Our starting design is a 69-residue minibinder, two helices joined by a glycine-rich linker, lying against a mostly helical surface of its target, a cytosolic protein from Bacillaceae. Every complex here is a computed model, and every binding outcome is a prediction drawn from those models rather than a measurement.

Here is the target: MVNREQHDQGYNDLAQVQMAIESAQHMVGQATVNMDEGQLKAATDALNQAKEQYQKAASHQNGMNAYFFETSSEILGRAEQQLTQAKKKD

And here is the starting design: SKKIKKLLKNAEETFKENEKKADEVIEEASSGGGGNDEDIIILLLLLSLLTKAIIIQLIIIKALKKKLS

The predicted pose of the binder on its target:
């Protein structure tokens, strides 16, 4: 197995985390603006999927890309705060 | 409209934090003379993510401001 293929798998993992977070942010944004129960549920599912993808990729990296994962965790946390605010009955 | 105002404040705070982080990522990428290519690629992935997050927040802010008017 050549080292170039291992490098490509590492970037694929990061790209998959990026895409999952982008999808979750988009779904949270739509749910926030529309305040639709179906969209709130879909945003919740997208956030959970992004958290799972993040945890899977982070465990495989052994902390090598710490800056990426720390920043991604902050972005996920803010998306979750936005969703929580959208779900509040006020 | 009280809930919409809270959602708008949250979106504005999220926009500001994402913008601040994007500035930090740009600074890291700009100061990387002689840095390795993998670090630069990771920074570019992060910048792409943050740029899209910023755009999404601007759309949310605009939509919520329209609901208040």
């Amino acid at each position: 197995m050549v080292n170039r293929e291992q490098h490509d798998q590492g970037y694929n993992d990061l790209a998959q985390v990026q895409m999952a977070i982008e999808s979750a942010q988009h779904m949270v944004g739509q749910a926030t603006v529309n305040m639709d129960e179906g969209q709130l549920k879909a945003a919740t599912d997208a956030l959970n999927q992004a958290k799972e993808q993040y945890q899977k990729a982070a465990s495989h990296q052994n902390g090598m890309n710490a800056y990426f994962f720390e920043t991604s965790s902050e972005i996920l946390g803010r998306a979750e705060q936005q969703l929580t605010q959208a779900k509040k009955k006020d | 409209s009280k809930k919409i105002k809270k959602l708008l404040k949250n979106a504005e705070e999220t926009f500001k934090e994402n913008e601040k982080k994007a500035d930090e990522v740009i600074e890291e990428a700009s100061s990387g003379g002689g840095g390795n290519d993998e670090d630069i690629i990771i920074l570019l992935l992060l910048l792409s993510l943050l740029t899209k997050a910023i755009i999404i927040q601007l759309i949310i802010i605009k939509a919520l401001k329209k609901k208040l008017s």

The binder's second helix supplies much of the interface. Its I42, L46 and L49 meet a hydrophobic stretch that includes the target's L14, F68, I21 and I75, and farther along it crosses the target's Q25, H26 and V33. The first helix runs alongside, forming salt bridges with the target's E74, R78 and D90. We compare each variant with the parent, meaning the best design up to that point.

We begin with L49→Y, in the middle of the second helix. This variant's binding to the target is predicted to underperform the parent's. The leucine rests against the target's Q18, I21 and I75. Tyrosine keeps those neighbors and also reaches E22 and S72, but the binder's I56 loses touch with the target's H26. Perhaps the ring is too bulky to fit without disturbing the helix. We keep leucine.

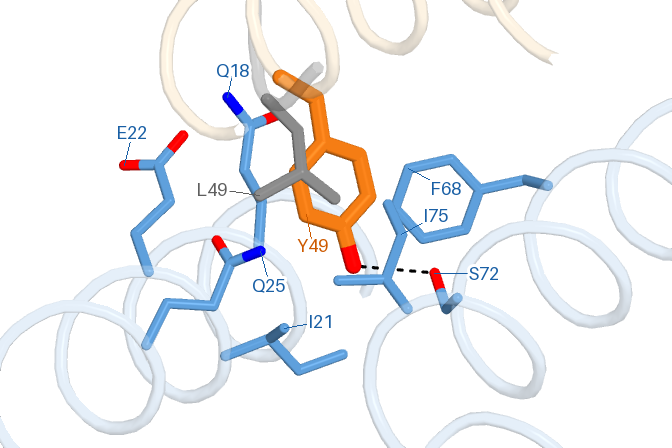
L49→Y, with the old side chain in gray, the new one in orange, and target residues including Q18, I21 and I75 in blue. In every panel, a dashed line is a polar contact in that particular model; the description keeps to bonds found in a majority of the models.

Now take L49→N together with K52→R, a turn farther along. Binding-wise, this variant is predicted to be essentially unchanged. Asparagine gives up the target's I21 and I75 but hydrogen-bonds to the backbone of its Q18. Arginine still leans on the target's E22, without the salt bridge that lysine made. The new hydrogen bond may offset some of the losses, though we cannot separate the two replacements. The parent stays.

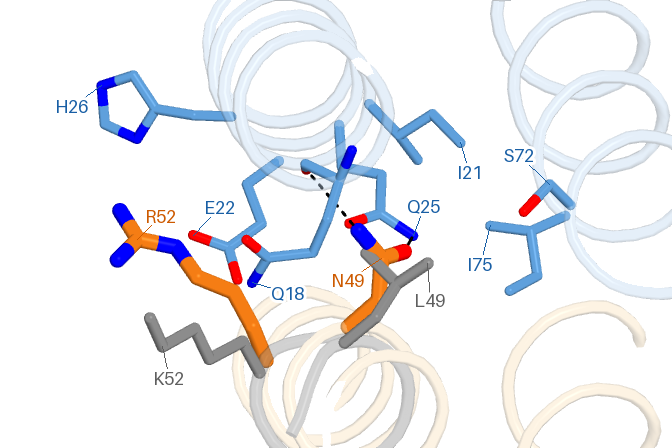
L49→N and K52→R among target residues Q18, I21, E22 and I75.

Next come K3→R and E38→Q, near the start of each helix. What they do, basically, is leave predicted binding about where it was. Arginine preserves lysine's hydrogen bonds to the backbone of the target's A86 and K88, and still lies against its M35. Glutamine drops glutamate's hydrogen bond to the target's H7 and only grazes its Y11, which suggests that bond is dispensable. Neither replacement is kept.

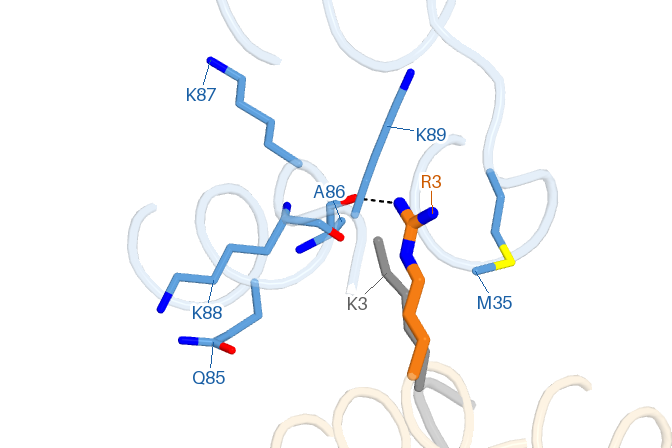
K3→R beside target residues M35, A86 and K88.

Farther down the second helix, we have I56→D with I60→V. This variant's predicted binding outperforms the parent's by a wide margin. I56 lay against the target's Q25 and H26, whereas aspartate hydrogen-bonds to H26, plausibly a better match for such a polar patch. Valine covers the target's G29 and V33 just as isoleucine did, with less bulk. Meanwhile, the binder's L49 slips off the target's Q18. This comparison cannot divide the credit, and both replacements go into the new parent.

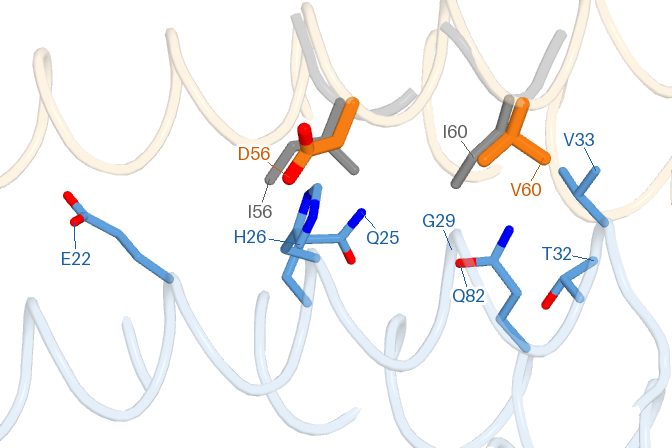
I56→D and I60→V with target residues Q25, H26, G29 and V33.

S48→Y and K52→Y put aromatic rings on neighboring turns of the same helix. Binding-wise, the variant is predicted to be impaired. Both tyrosines settle against the target's E22, at the expense of serine's hydrogen bond to its Q18 and lysine's salt bridge with E22. Since the earlier arginine variant lost that bridge without apparent cost, the missing hydrogen bond or the added bulk seems the likelier trouble. We leave both behind.

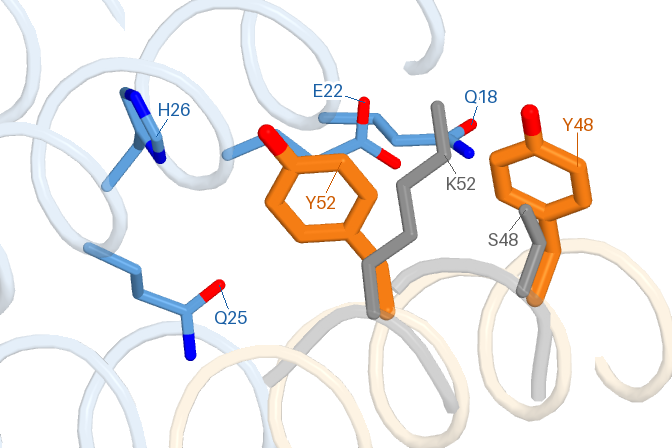
S48→Y and K52→Y near target residues Q18 and E22.

Then we have E24→D, on the first helix, paired with D56→L. What this pair does, basically, is reduce predicted binding. Binder position 24 only brushes the target's Y67 with either side chain. At 56, leucine abandons the hydrogen bond to the target's H26 and rests on its Q25 instead, and elsewhere the binder's I42 loses the target's M64. The lost histidine bond is the natural suspect, although it is not tested alone. The parent keeps E24 and D56.

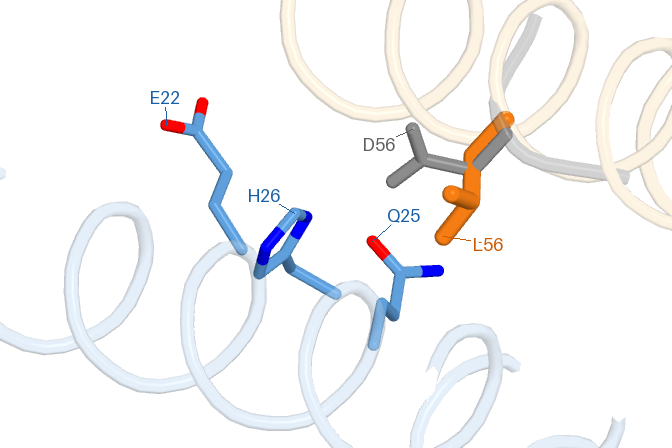
D56→L beside target residues E22, Q25 and H26.

Consider A53→Q, back on the second helix. In the model, this variant's binding falls short of the parent's. Alanine hardly reaches the target's Q25, while glutamine makes real contact with it, and the binder's L49 regains the target's Q18. So added contact need not help. A longer polar side chain may be awkward to accommodate between these helices, and alanine stays.

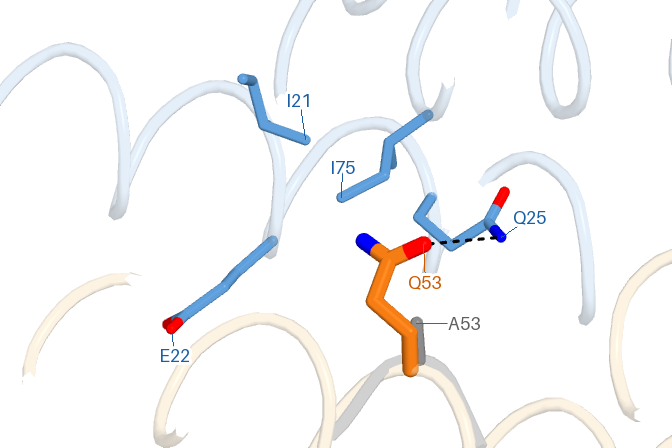
A53→Q among target residues I21, E22, Q25 and I75.

Over on the first helix, we try N18→W. Binding-wise, this variant is predicted to be improved. Asparagine offered a hydrogen bond to the target's R78. Tryptophan spreads across the target's E74, I75 and R78, and its broad ring probably suits both the isoleucine and the hydrocarbon stems of the charged residues. The binder's T14 now hydrogen-bonds to that arginine, and its D56 to the backbone of the target's H26, although the binder's E17 ends up near the like-charged target E74. Tryptophan joins the parent.

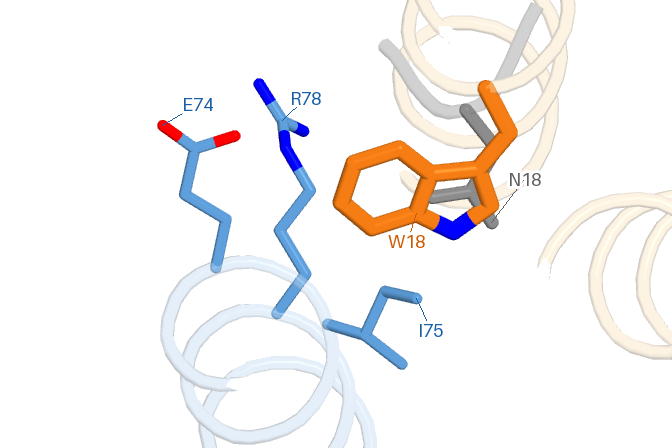
N18→W with target residues E74, I75 and R78.

We return to the second helix with A53→K. What this does, basically, is cut predicted binding sharply. Where alanine sat just within reach of the target's Q25, lysine leaves us with no reliable model of the complex, so there are no new contacts to read. Taken with the glutamine result, it suggests that this position has little room for a long side chain. We keep alanine.

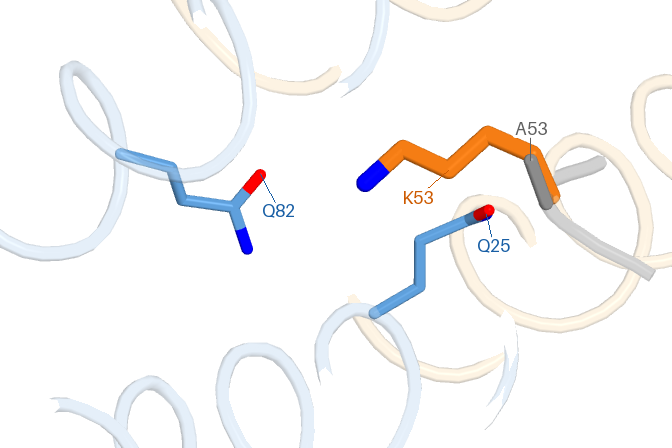
A53→K near target residues Q25 and Q82.

Now K21→Y and D39→M, one on each helix. This variant's predicted binding roughly parallels the parent's. Tyrosine trades lysine's salt bridge with the target's E74 for packing against that residue and T71, while methionine touches the target's M64 as aspartate did. The binder's E17 gains a salt bridge to the target's R78, but the hydrogen bonds that arrived with tryptophan disappear. Gains and losses may simply cancel, and the parent stands.

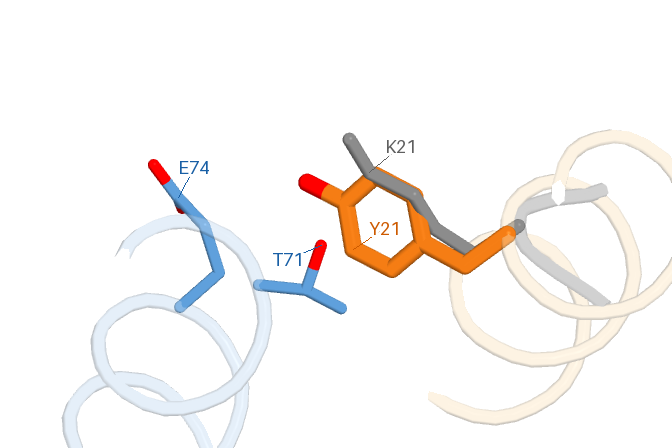
K21→Y beside target residues T71 and E74.

Near the binder's N terminus, we have K6→Q. Binding-wise, the prediction is about the same. In this parent, the lysine no longer pairs with the target's D90 and sits near its K88, another positive charge. Glutamine removes that potential repulsion and merely skims the target's Q85. The charge here seems to matter little, and the replacement is not carried forward.

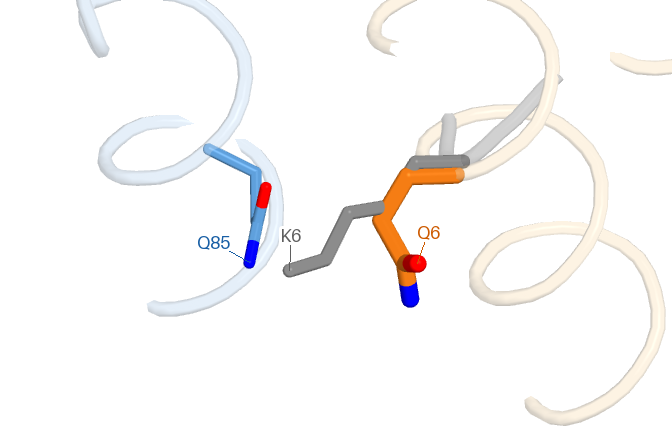
K6→Q next to target residue Q85.

Our next replacement is L45→E, on the second helix. Its basic effect is a large drop in predicted binding. The parent's leucine lies against the target's Q18, on the same binder face as I42 and L49. With glutamate, the binder cannot be placed on the target with confidence. A reasonable inference is that burying a charge along this largely hydrophobic face costs too much. Leucine remains.

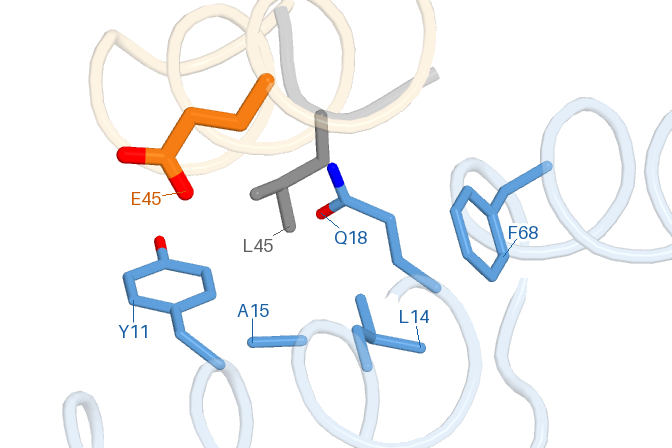
L45→E laid onto the parent's pose, with target residues Y11, L14, Q18 and F68.

Take E13→M, on the first helix. This variant's binding is predicted to underperform the parent's badly. Glutamate makes only glancing contact with the target's R78, yet the methionine variant has no dependable bound arrangement. The contacts do not explain a loss this large, and we keep glutamate.

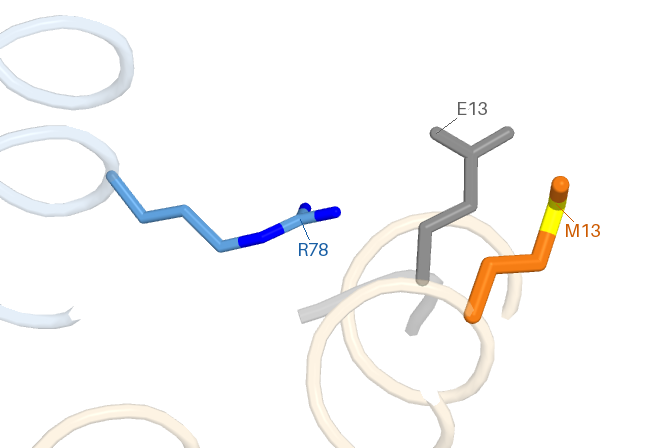
E13→M laid onto the parent's pose, beside target residue R78.

Toward the binder's C terminus comes L64→N. Binding-wise, the variant is predicted to be severely impaired. Leucine scarcely meets the target's T32, and with asparagine the model gives no trustworthy placement. That faint contact explains little. Asparagine favors helices less than leucine does, so the damage might lie in the binder's own structure. The parent is retained.

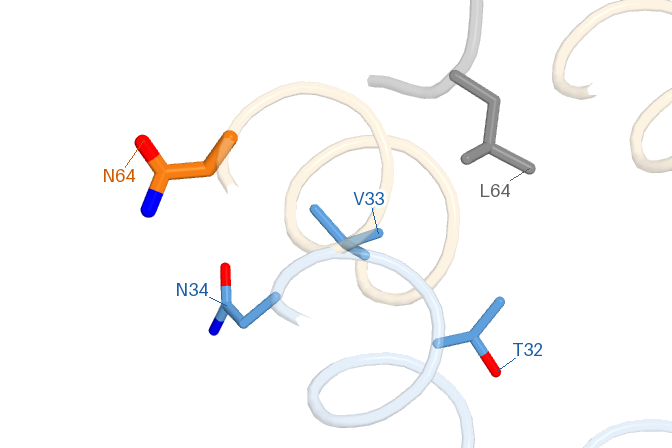
L64→N laid onto the parent's pose, near target residues T32, V33 and N34.

Now T14→D with V25→A, both on the first helix. What they do, basically, is leave modeled binding much as it was. Aspartate exchanges threonine's hydrogen bond to the target's R78 for a salt bridge, while alanine gives up most of valine's contact with the target's Y67. Contacts along the second helix also shuffle. Better charge pairing may be balancing poorer packing, and neither replacement goes forward.

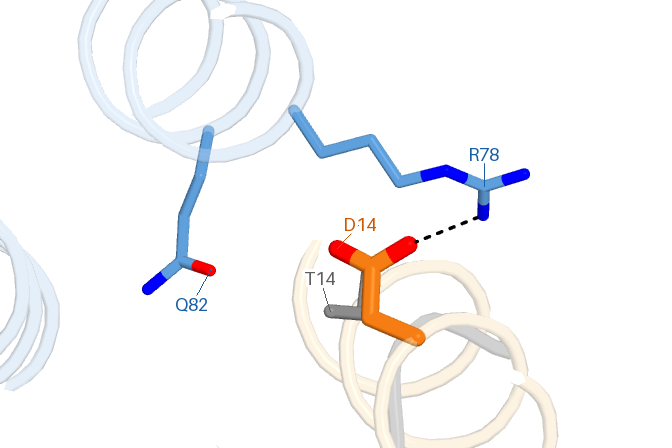
T14→D with target residues R78 and Q82.

V60→I restores a starting residue on the second helix. This variant's predicted binding trails the parent's. Either side chain covers the target's G29 and V33, but with isoleucine the binder loses hydrogen bonds from D56 to the target's H26 backbone and from Q57 to the target's Q25. Glycine allows a close approach, and the extra carbon may hold the helices apart. So valine contributes in its own right here, and it stays.

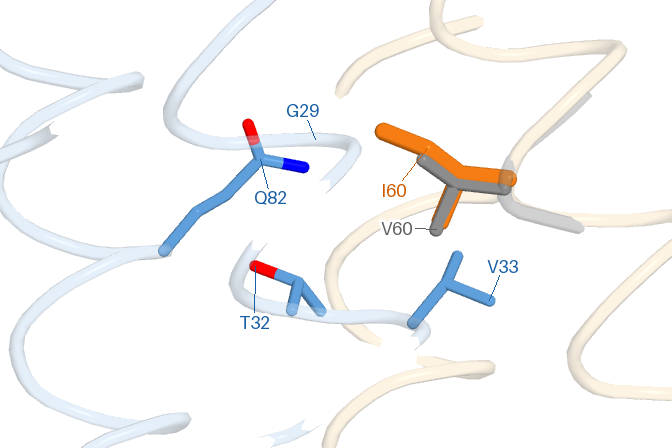
V60→I against target residues G29, T32 and V33.

W18→N also restores a starting residue, and it comes with S48→T on the second helix. Binding-wise, this variant is expected to be impaired. Asparagine hydrogen-bonds to the target's R78 again, but the ring's packing across the target's E74, I75 and R78 is gone, along with the hydrogen bonds that accompanied it. Threonine also loses serine's bond to the target's Q18. The result fits tryptophan's earlier benefit, though threonine may share the blame. We take neither.

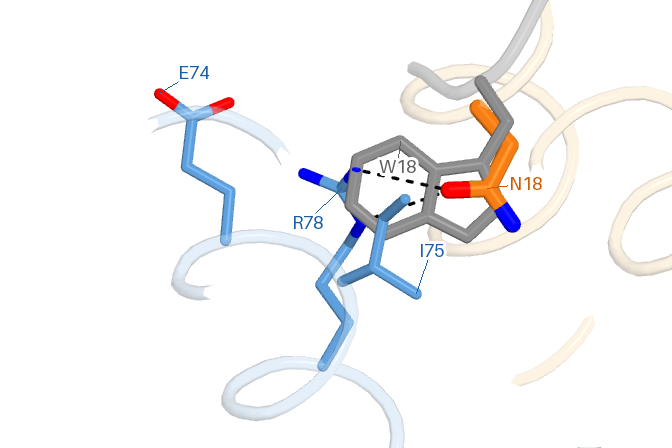
W18→N with target residues E74, I75 and R78.

The best design overall therefore carries N18→W, I56→D and I60→V. It is predicted to bind far better than the starting design, with a confidently modeled interface.

Here is its sequence: SKKIKKLLKNAEETFKEWEKKADEVIEEASSGGGGNDEDIIILLLLLSLLTKAIIDQLIVIKALKKKLS

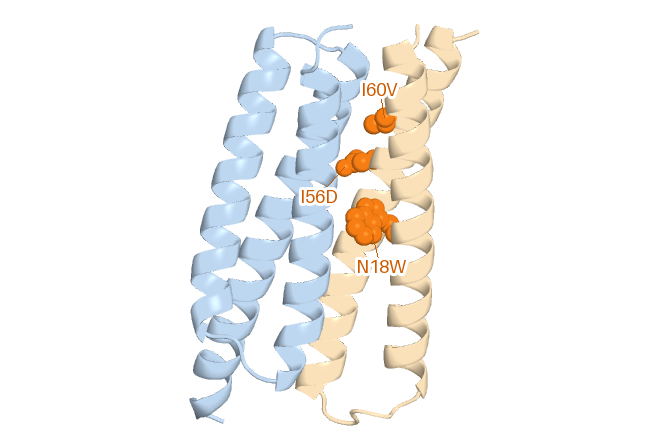
The final complex, with the target in pale blue, the binder in pale orange, and the side chains from N18→W, I56→D and I60→V as orange spheres.

So what does this target want? The predictions favor a hydrophobic face on the binder's second helix, where I42, L45, L46 and L49 cover the target's L14, Q18, I21, F68 and I75. Beside it, they favor a broad aromatic side chain at binder position 18, lying over the target's E74, I75 and R78. Farther along, they favor a compact valine at 60, opposite the target's G29 and V33, and probably aspartate at 56 to hydrogen-bond with its H26, though that aspartate is never tested alone. The binder's S48 and Q57 supply further hydrogen bonds to target glutamines.

The predictions argue against long side chains at binder position 53, tyrosine at 49 or at 48 and 52 together, and a negative charge at 45. They also favor keeping the binder's E13 and L64, however little these touch the target. There appears to be more freedom at binder positions 3, 6, 14, 21, 25, 38 and 39, at least in the combinations we have seen. Overall, they reward side chains whose size and polarity match the patch opposite, and extra contact alone is no guarantee of better predicted binding.